# Mutating an antibody Fv against a staphylococcal CNA-B domain

The starting design was an antibody Fv modelled against the strands and adjoining loops of the CNA-B domain of a fibrinogen-binding protein from Staphylococcus epidermidis.

Target sequence: KTYKIGDYVWEDVDKDGIQNTNDNEKPLSNVLVTLTYPDGTSKSVRTDEDGKYQFDGLKNGLTYKITFETPEGYTPTLKHSGTNPALDSEGNSVWVTINGQDDMTIDSGFYQTP

Starting design: VH: QVQLQESGPGLVKPSETLSLTCTVSGFSLSNSVNHWVRQAPGKGLEWLGVILSDGDAYYNTPFTSRLTISVDTSKNQFSLKLSSVTAADTAVYYCARSDDLAFDHWGQGTLVTVSS VL: EIVLTQSPDFQSVTPKEKVTITCRASQSVFILLHWYQQKPDQSPKLLIKHASTLQSGIPSRFSGSGSGTDFTLTINSLEAEDAATYYCQQSLMLPYTFGQGTKLEIK

Predicted complex (target, then binder):
């Protein structure tokens, strides 16, 4: 049995780090999202027109890294969503441990650099 | 009570296959993550590999060509086979369960000596 | 591969003193760093998981701290039974790795 990681990338217009659906938030398409496997190899996808992404085939009991490439002209918001959030030196990465279920809560926001 | 116990021959000849079995009780191999770790005399701990609840296994890099870890849930056992052994494989071998990624229960260890 | 370097390799210590052992990772392991105690001829015993979570049955004189690359195990008032070898271990990235060990002996 394998599991999934996702889900969403948005523009944080008010820079509060909170994902919301008012007119101060919109999906960001074509953002490169990279899954790093426990062995250090990686696979990438890009967010769709609704800002969505997904990886399949993840194993229970292992830890993966999700990295969001910062789009040009943007700055990452204050934090990521998810059950096991973490930051690396770039601030765009989240460590996710699969614990018997999918994790479709790994989201990332960006705001336009002033 | 969660218990793990290693069993197998204590002496293996060079070039042969080292074969060990870990018998578990107090938990199910069908929903747990289990490991083999070894320790050469006077040396530190070396992680050998993990077997996931679905039977997939991952091995430490130096062992990928010689090591097989497998599970038999009907017997409450998972096993290690290390082929083409040399004296460098002499060690105490431990089986262990992980919970939240930490090795929370260990077997007592079994010494395997590789000698002609 | 993530290399864990412990310091010191060996320490001769007096009962009742505070002892600090460090573990430095070659790259961030977040909080997925665990500490084990191993006495002669015994299996390792988990003391601390996830950098700072003390395991059931472990005396409160043991504590852990740190995140990222720098981690510390502290024994606040050493007892004679704490003479052992201590290992850190990371479980963020395969292959999982252990530090080289820190041996504590009683003066």
């Amino acid at each position: 049995k394998t599991y999934k990681i996702g889900d969403y990338v948005w523009e944080d217009v008010d820079k509060d780090g909170i994902q919301n659906t008012n007119d101060n938030e919109k999906p960001l398409s074509n953002v490169l999202v990279t899954l790093t496997y426990p062995d250090g190899t990686s696979k990438s996808v890009r967010t769709d027109e609704d800002g969505k992404y997904q990886f399949d085939g993840l194993k229970n009991g292992l830890t993966y890294k999700i990295t969001f490439e910062t789009p040009e002209g943007y700055t990452p918001t204050l934090k990521h969503s998810g059950t096991n959030p973490a930051l690396d030196s770039e601030g765009n990465s989240v460590w996710v441990t699969i614990n018997g279920q999918d994790d479709m809560t790994i989201d990332s926001g960006f705001y336009q650099t002033p | 009570q969660v218990q793990l116990q290693e069993s197998g021959p204590g002496l293996v000849k060079p070039s042969e296959t080292l074969s060990l079995t870990c018998t578990v009780s107090g938990f199910s191999l069908s929903n747990s993550v289990n490991h083999w770790v070894r320790q050469a005399p006077g040396k530190g701990l070396e992680w050998l590999g993990v077997i996931l609840s679905d039977g997939d296994a991952y091995y430490n890099t130096p062992f990928t060509s010689r090591l097989t870890i497998s599970v038999d849930t009907s017997k409450n056992q998972f096993s290690l086979k290390l082929s083409s052994v040399t004296a460098a494989d002499t060690a105490v071998y431990y089986c262990a369960r992980s919970d939240d990624l930490a090795f929370d229960h260990w077997g007592q260890g079994t010494l395997v000596t590789v000698s002609s | 591969e993530i290399v864990l370097t412990q310091s010191p390799d060996f320490q001769s210590v007096t009962p009742k003193e505070k002892v600090t052992i460090t573990c430095r990772a070659s790259q961030s392991v977040f909080i997925l760093l665990h500490w084990y105690q191993q006495k002669p001829d015994q299996s390792p015993k988990l003391l601390i998981k996830h950098a700072s979570t003390l395991q059931s049955g472990i005396p409160s004189r043991f504590s852990g701290s740190g995140s990222g690359t720098d981690f510390t195990l502290t024994i606040n008032s050493l007892e004679a039974e704490d003479a052992a070898t201590y290992y850190c271990q990371q479980s963020l990235m395969l292959p999982y790795t252990f530090g080289q060990g820190t041996k504590l002996e009683i003066k």

Numbering runs sequentially along each chain. Antibody residues are marked heavy or light, and all others belong to the target.

In CDR-H2, heavy Asp54 and Asp56 formed salt bridges with target Lys59, heavy Leu52 lay against Lys59 and Leu62, and heavy Tyr58 also met Leu62. Heavy Leu101 reached Thr97. Light Phe30 touched Ala86, light Leu92 rested on Trp95, and light Leu94 held Pro38 through packing and a backbone hydrogen bond. All structures and binding effects here are model predictions, and experiments might show otherwise.

## Round 1: heavy p.Asp54Val

Valine replaced heavy Asp54, a CDR-H2 salt-bridge partner of target Lys59. The result was a predicted loss, and the starting design remained the incumbent. No reliable pose emerged, but removing a negative charge beside the lysine probably cost an anchor.

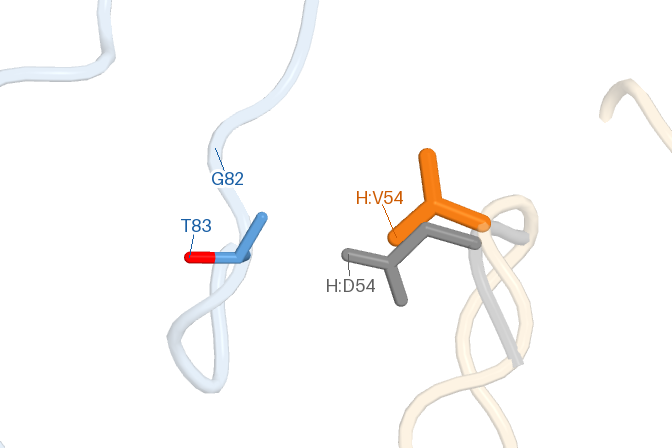
Heavy p.Asp54Val, with the old binder laid onto the new pose, the old side chain in gray, the new in orange, and target Gly82 and Thr83 in blue. Only one of the repeated predictions is pictured each time, with dashes for its possible hydrogen bonds; a bond that most other predictions lack is treated as absent in the text.

## Round 2: light p.Leu94Tyr

Light Leu94 in CDR-L3, which lay against target Pro38 and hydrogen-bonded to its backbone, became tyrosine. This variant was predicted to bind more weakly and was dropped. Its placement was uncertain; a flat, longer side chain may have fitted poorly where leucine had sat.

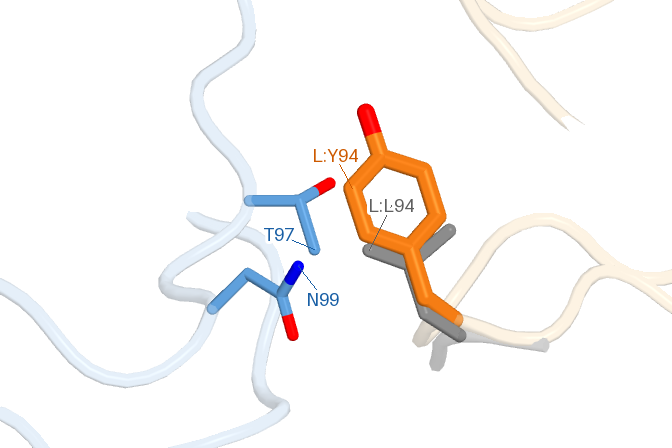
Light p.Leu94Tyr with target Thr97 and Asn99, the old binder overlaid on the new pose.

## Round 3: light p.Ser91Thr

The mutation added a methyl group to light Ser91, a CDR-L3 residue that grazed target Thr63. A predicted gain made this the new incumbent. The threonine had no lasting target contact, although light Phe30 now met Trp95. Any benefit was probably indirect, perhaps from the branched side chain steadying its loop.

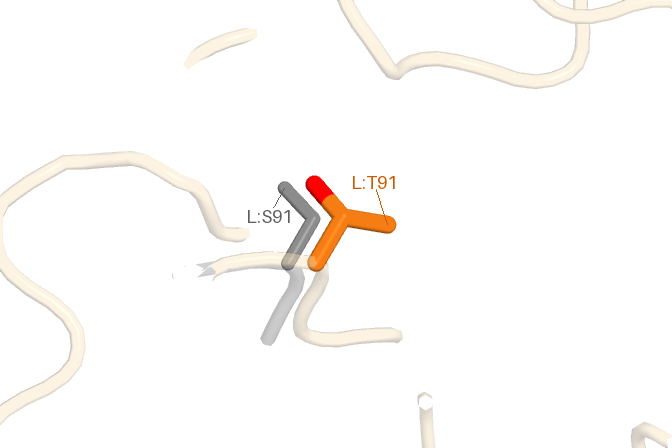
Light p.Ser91Thr, with no target residue near enough to draw.

## Round 4: heavy p.Asp56Trp

Tryptophan took the place of heavy Asp56, the other CDR-H2 aspartate paired with target Lys59. Predicted binding was essentially unchanged, so the incumbent stayed.

The indole lay against Lys59 and Leu62 in a shifted pose. Heavy Tyr58 reached Asp39, and light Phe30 left Trp95 for Leu87 and Asp88, while heavy Leu101 lost Thr97 and light Leu32 lost Thr63. The new packing apparently offset the salt bridge and other contacts given up.

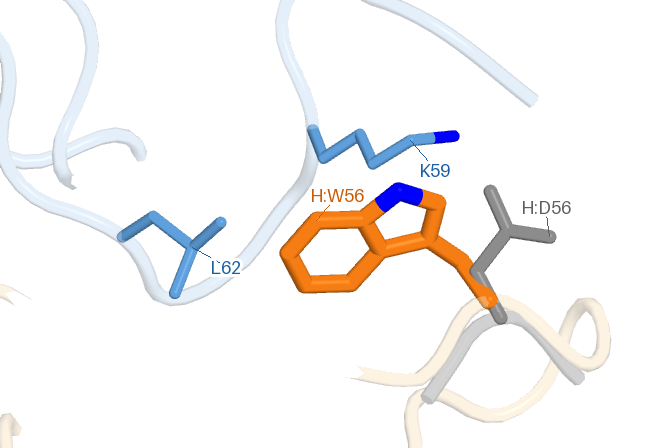
Heavy p.Asp56Trp with target Lys59 and Leu62.

## Round 5: light p.Leu94Trp

Light Leu94, still seated on target Pro38, was changed to tryptophan. The predicted loss was large, and leucine was retained. There was no trustworthy pose to inspect, but the larger ring faring worse than tyrosine suggested a site sensitive to size and shape.

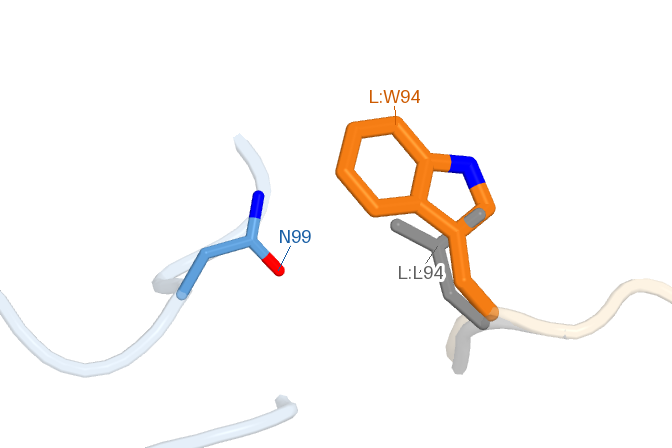
Light p.Leu94Trp with target Asn99, the old binder overlaid on the new pose.

## Round 6: light p.Gln55Leu

Light Gln55 in CDR-L2, which had no persistent contact with the target, became leucine. The prediction hardly moved, and the mutation was not kept. Leucine also stayed clear of the target, so polarity here probably mattered little.

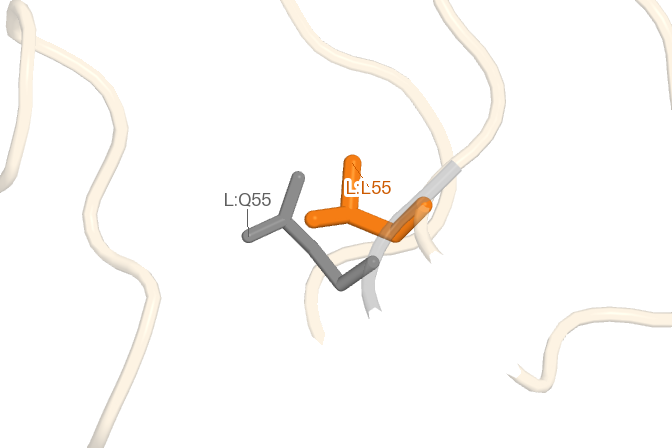
Light p.Gln55Leu, with no target residue within drawing range.

## Round 7: heavy p.Val33Met

In CDR-H1, methionine replaced heavy Val33, which only brushed target Asn60 and Gly61. The variant was predicted to bind slightly more tightly and became the incumbent. Methionine settled against Gly61 and Leu62, while heavy Leu101 eased away from Thr97. Glycine leaves its backbone exposed, and a longer, flexible side chain plausibly covered that surface better.

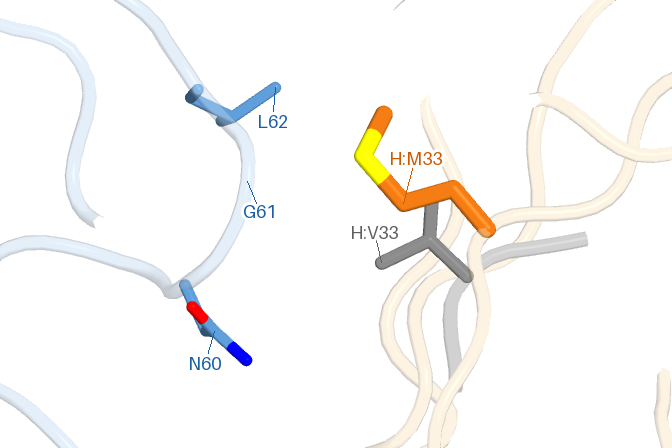
Heavy p.Val33Met with target Asn60, Gly61 and Leu62.

## Round 8: heavy p.Leu101Asn

Heavy Leu101 in CDR-H3, by now just skimming target Gly61, Thr63 and Thr97, became asparagine. This brought a slight predicted gain and was carried forward. Asparagine skimmed the same residues, so contacts did not explain the change. A small amide may have suited the neighbouring threonine hydroxyls better than a loosely packed leucine.

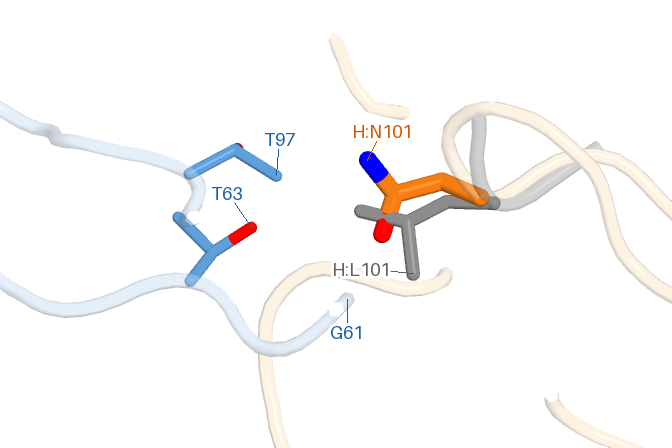
Heavy p.Leu101Asn with target Gly61, Thr63 and Thr97.

## Round 9: light p.Leu32Ile

Light Leu32 in CDR-L1, resting on target Thr63, was exchanged for its isomer isoleucine. Predicted binding stayed level, leaving the incumbent in place. Isoleucine made no stable target contact, but heavy Asn101 gained a hydrogen bond to Thr63 and light Met93 met Trp95, which may have compensated.

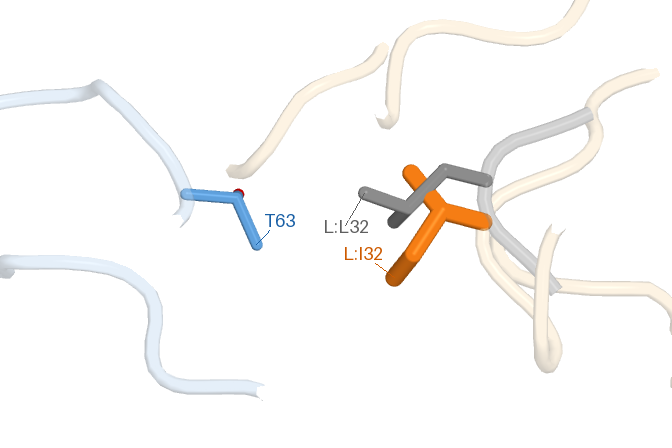
Light p.Leu32Ile with target Thr63.

## Round 10: light p.Phe30Ile

Isoleucine replaced light Phe30, the CDR-L1 ring lying against target Trp95. Neither a gain nor a loss was predicted, and phenylalanine stayed. Isoleucine touched Leu87, Glu90 and Trp95, and light Ile31 and Leu32 both reached Leu87. A nonpolar side chain seemed sufficient in this setting, and the wider contact brought no evident advantage.

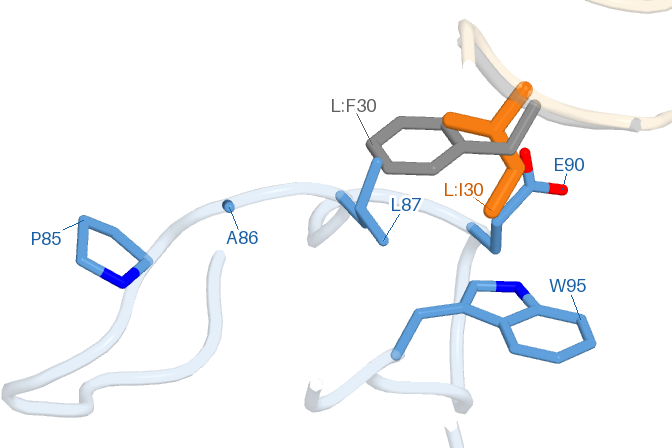
Light p.Phe30Ile with target Leu87, Glu90, Trp95 and neighbours.

## Round 11: heavy p.Asn34Leu

Heavy Asn34, a CDR-H1 residue without a regular target partner, became leucine. The variant was predicted to bind about as well as the incumbent and was set aside. Leucine found no partner either, which likely explained the indifference.

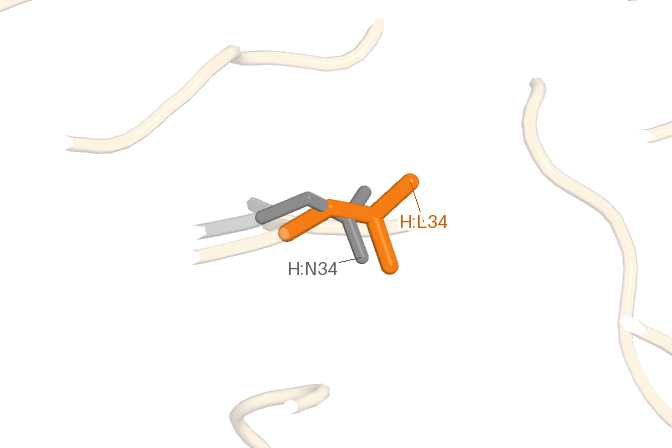
Heavy p.Asn34Leu, with no target residue close enough to show.

## Round 12: light p.Leu94Val

This mutation shortened light Leu94, the partner of target Pro38, to valine. A predicted loss followed, and the incumbent stood.

Valine touched Pro38 and Asp39, but the backbone hydrogen bond was gone. New contacts of heavy Leu52 with Leu62, light Phe30 with Asn84 and light Ile31 with Leu87 did not make up the difference. Together with the aromatic variants, this suggested that leucine's particular shape positioned the backbone for that bond.

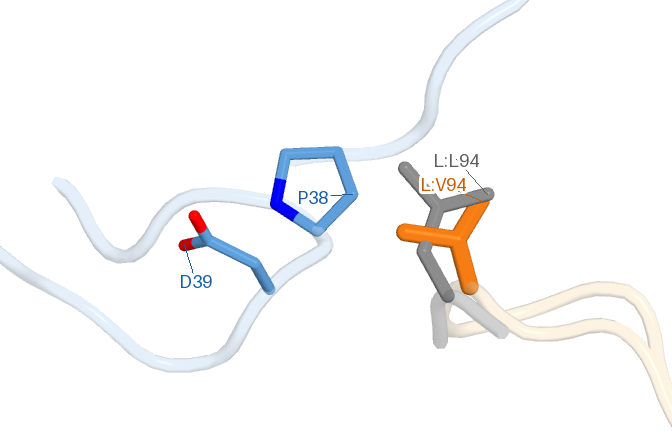
Light p.Leu94Val with target Pro38 and Asp39.

## Round 13: light p.Leu92Phe

Light Leu92 in CDR-L3, which leaned on target Trp95, became phenylalanine. The design was predicted to bind more tightly and took over as the incumbent.

The ring lay on Thr63 and Lys65 instead. Light Phe30 also reached Lys65, heavy Asn101 hydrogen-bonded to Thr63, and heavy Asp56 packed against Lys59. A broad ring probably suited the threonine methyl and the lysine's hydrocarbon stem, helping both chains settle.

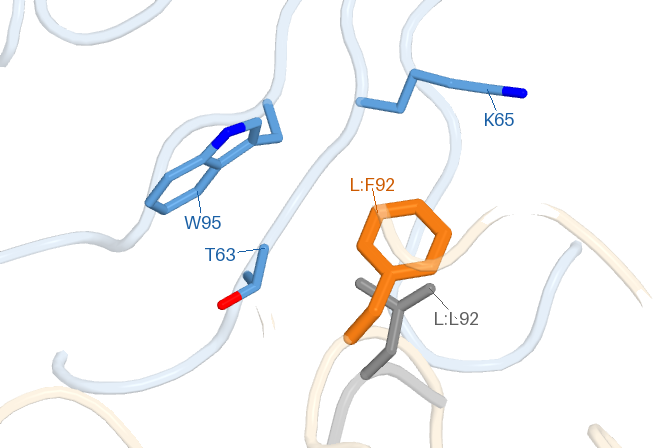
Light p.Leu92Phe with target Thr63, Lys65 and Trp95.

## Round 14: light p.Phe30His

Histidine replaced light Phe30, which now covered target Lys65, Ser93 and Trp95. Weaker binding was predicted, so the mutation was discarded.

Histidine touched Ala86 and Trp95 and hydrogen-bonded to Trp95 and the Leu87 backbone. Heavy Leu52 gained Leu62 and light Phe92 gained Trp95, but light Ile31 and Leu32 came off Trp95, and heavy Asp56 lost its packing against Lys59. The new hydrogen bonds probably did not repay disturbing the nonpolar cluster around the tryptophan.

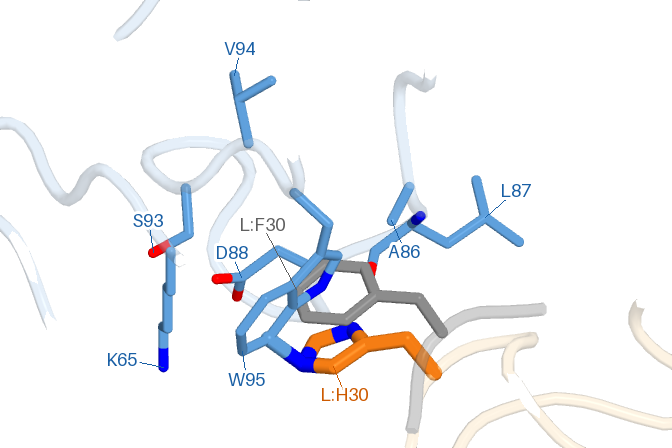
Light p.Phe30His with target Lys65, Ala86, Leu87, Ser93, Trp95 and neighbours.

## Round 15: heavy p.Met33Tyr

Heavy Met33, lying against target Gly61, was changed to tyrosine. The variant was predicted to bind far more weakly, and methionine was kept. No dependable pose was found. A rigid ring may have been too bulky for a gap that valine underfilled and methionine could bend into.

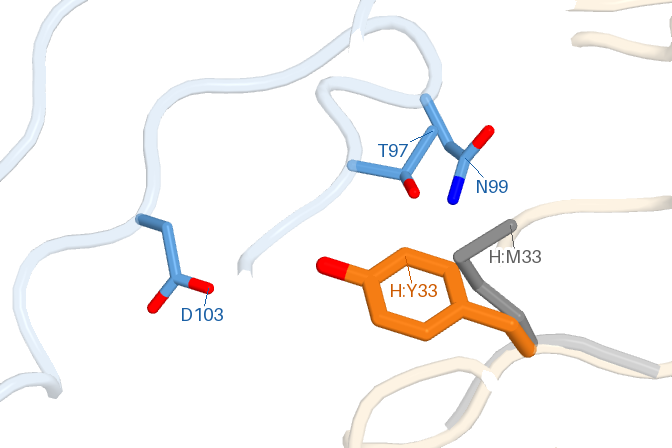
Heavy p.Met33Tyr with target Thr97, Asn99 and Asp103, the old binder overlaid on the new pose.

## The resulting design

The best design carried heavy p.Val33Met and p.Leu101Asn with light p.Ser91Thr and p.Leu92Phe. It showed a large predicted gain over the start, although its interface was modelled with only moderate confidence.

Final sequence: VH: QVQLQESGPGLVKPSETLSLTCTVSGFSLSNSMNHWVRQAPGKGLEWLGVILSDGDAYYNTPFTSRLTISVDTSKNQFSLKLSSVTAADTAVYYCARSDDNAFDHWGQGTLVTVSS VL: EIVLTQSPDFQSVTPKEKVTITCRASQSVFILLHWYQQKPDQSPKLLIKHASTLQSGIPSRFSGSGSGTDFTLTINSLEAEDAATYYCQQTFMLPYTFGQGTKLEIK

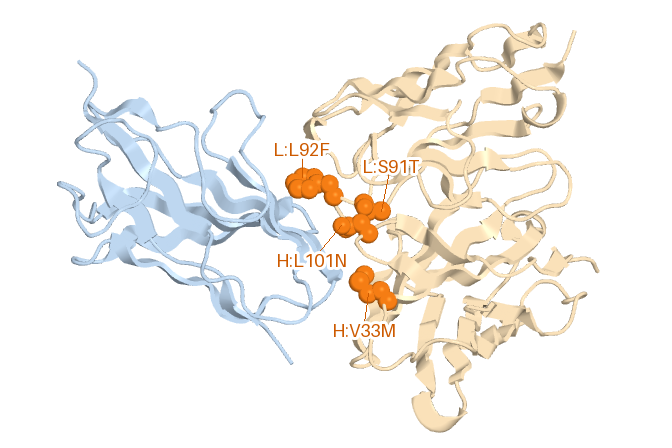
The final complex, with the target pale blue, the binder pale orange and side chains differing from the start as orange spheres.

## What the predictions favored

On the heavy chain, the predictions favored a negative charge at position 54 facing target Lys59, supported by heavy Leu52 and Asp56, with heavy Tyr58 on Leu62. Heavy position 56 could trade its charge for aromatic packing. Flexible methionine at heavy 33, over Gly61, and polar asparagine at heavy 101, ultimately hydrogen-bonded to Thr63 and Thr97, were each slightly preferred.

On the light chain, they favored nonpolar residues at positions 30 to 32 around target Trp95, phenylalanine at light 92 across Thr63 and Lys65, and leucine at light 94 with its backbone bond to Pro38. Threonine at light 91 appeared to help indirectly.

The changes to avoid were valine at heavy 54, tyrosine at heavy 33, histidine at light 30, and either large aromatic rings or the shorter valine at light 94. Leucine at light 55 or heavy 34, away from the contact surface, offered no predicted benefit.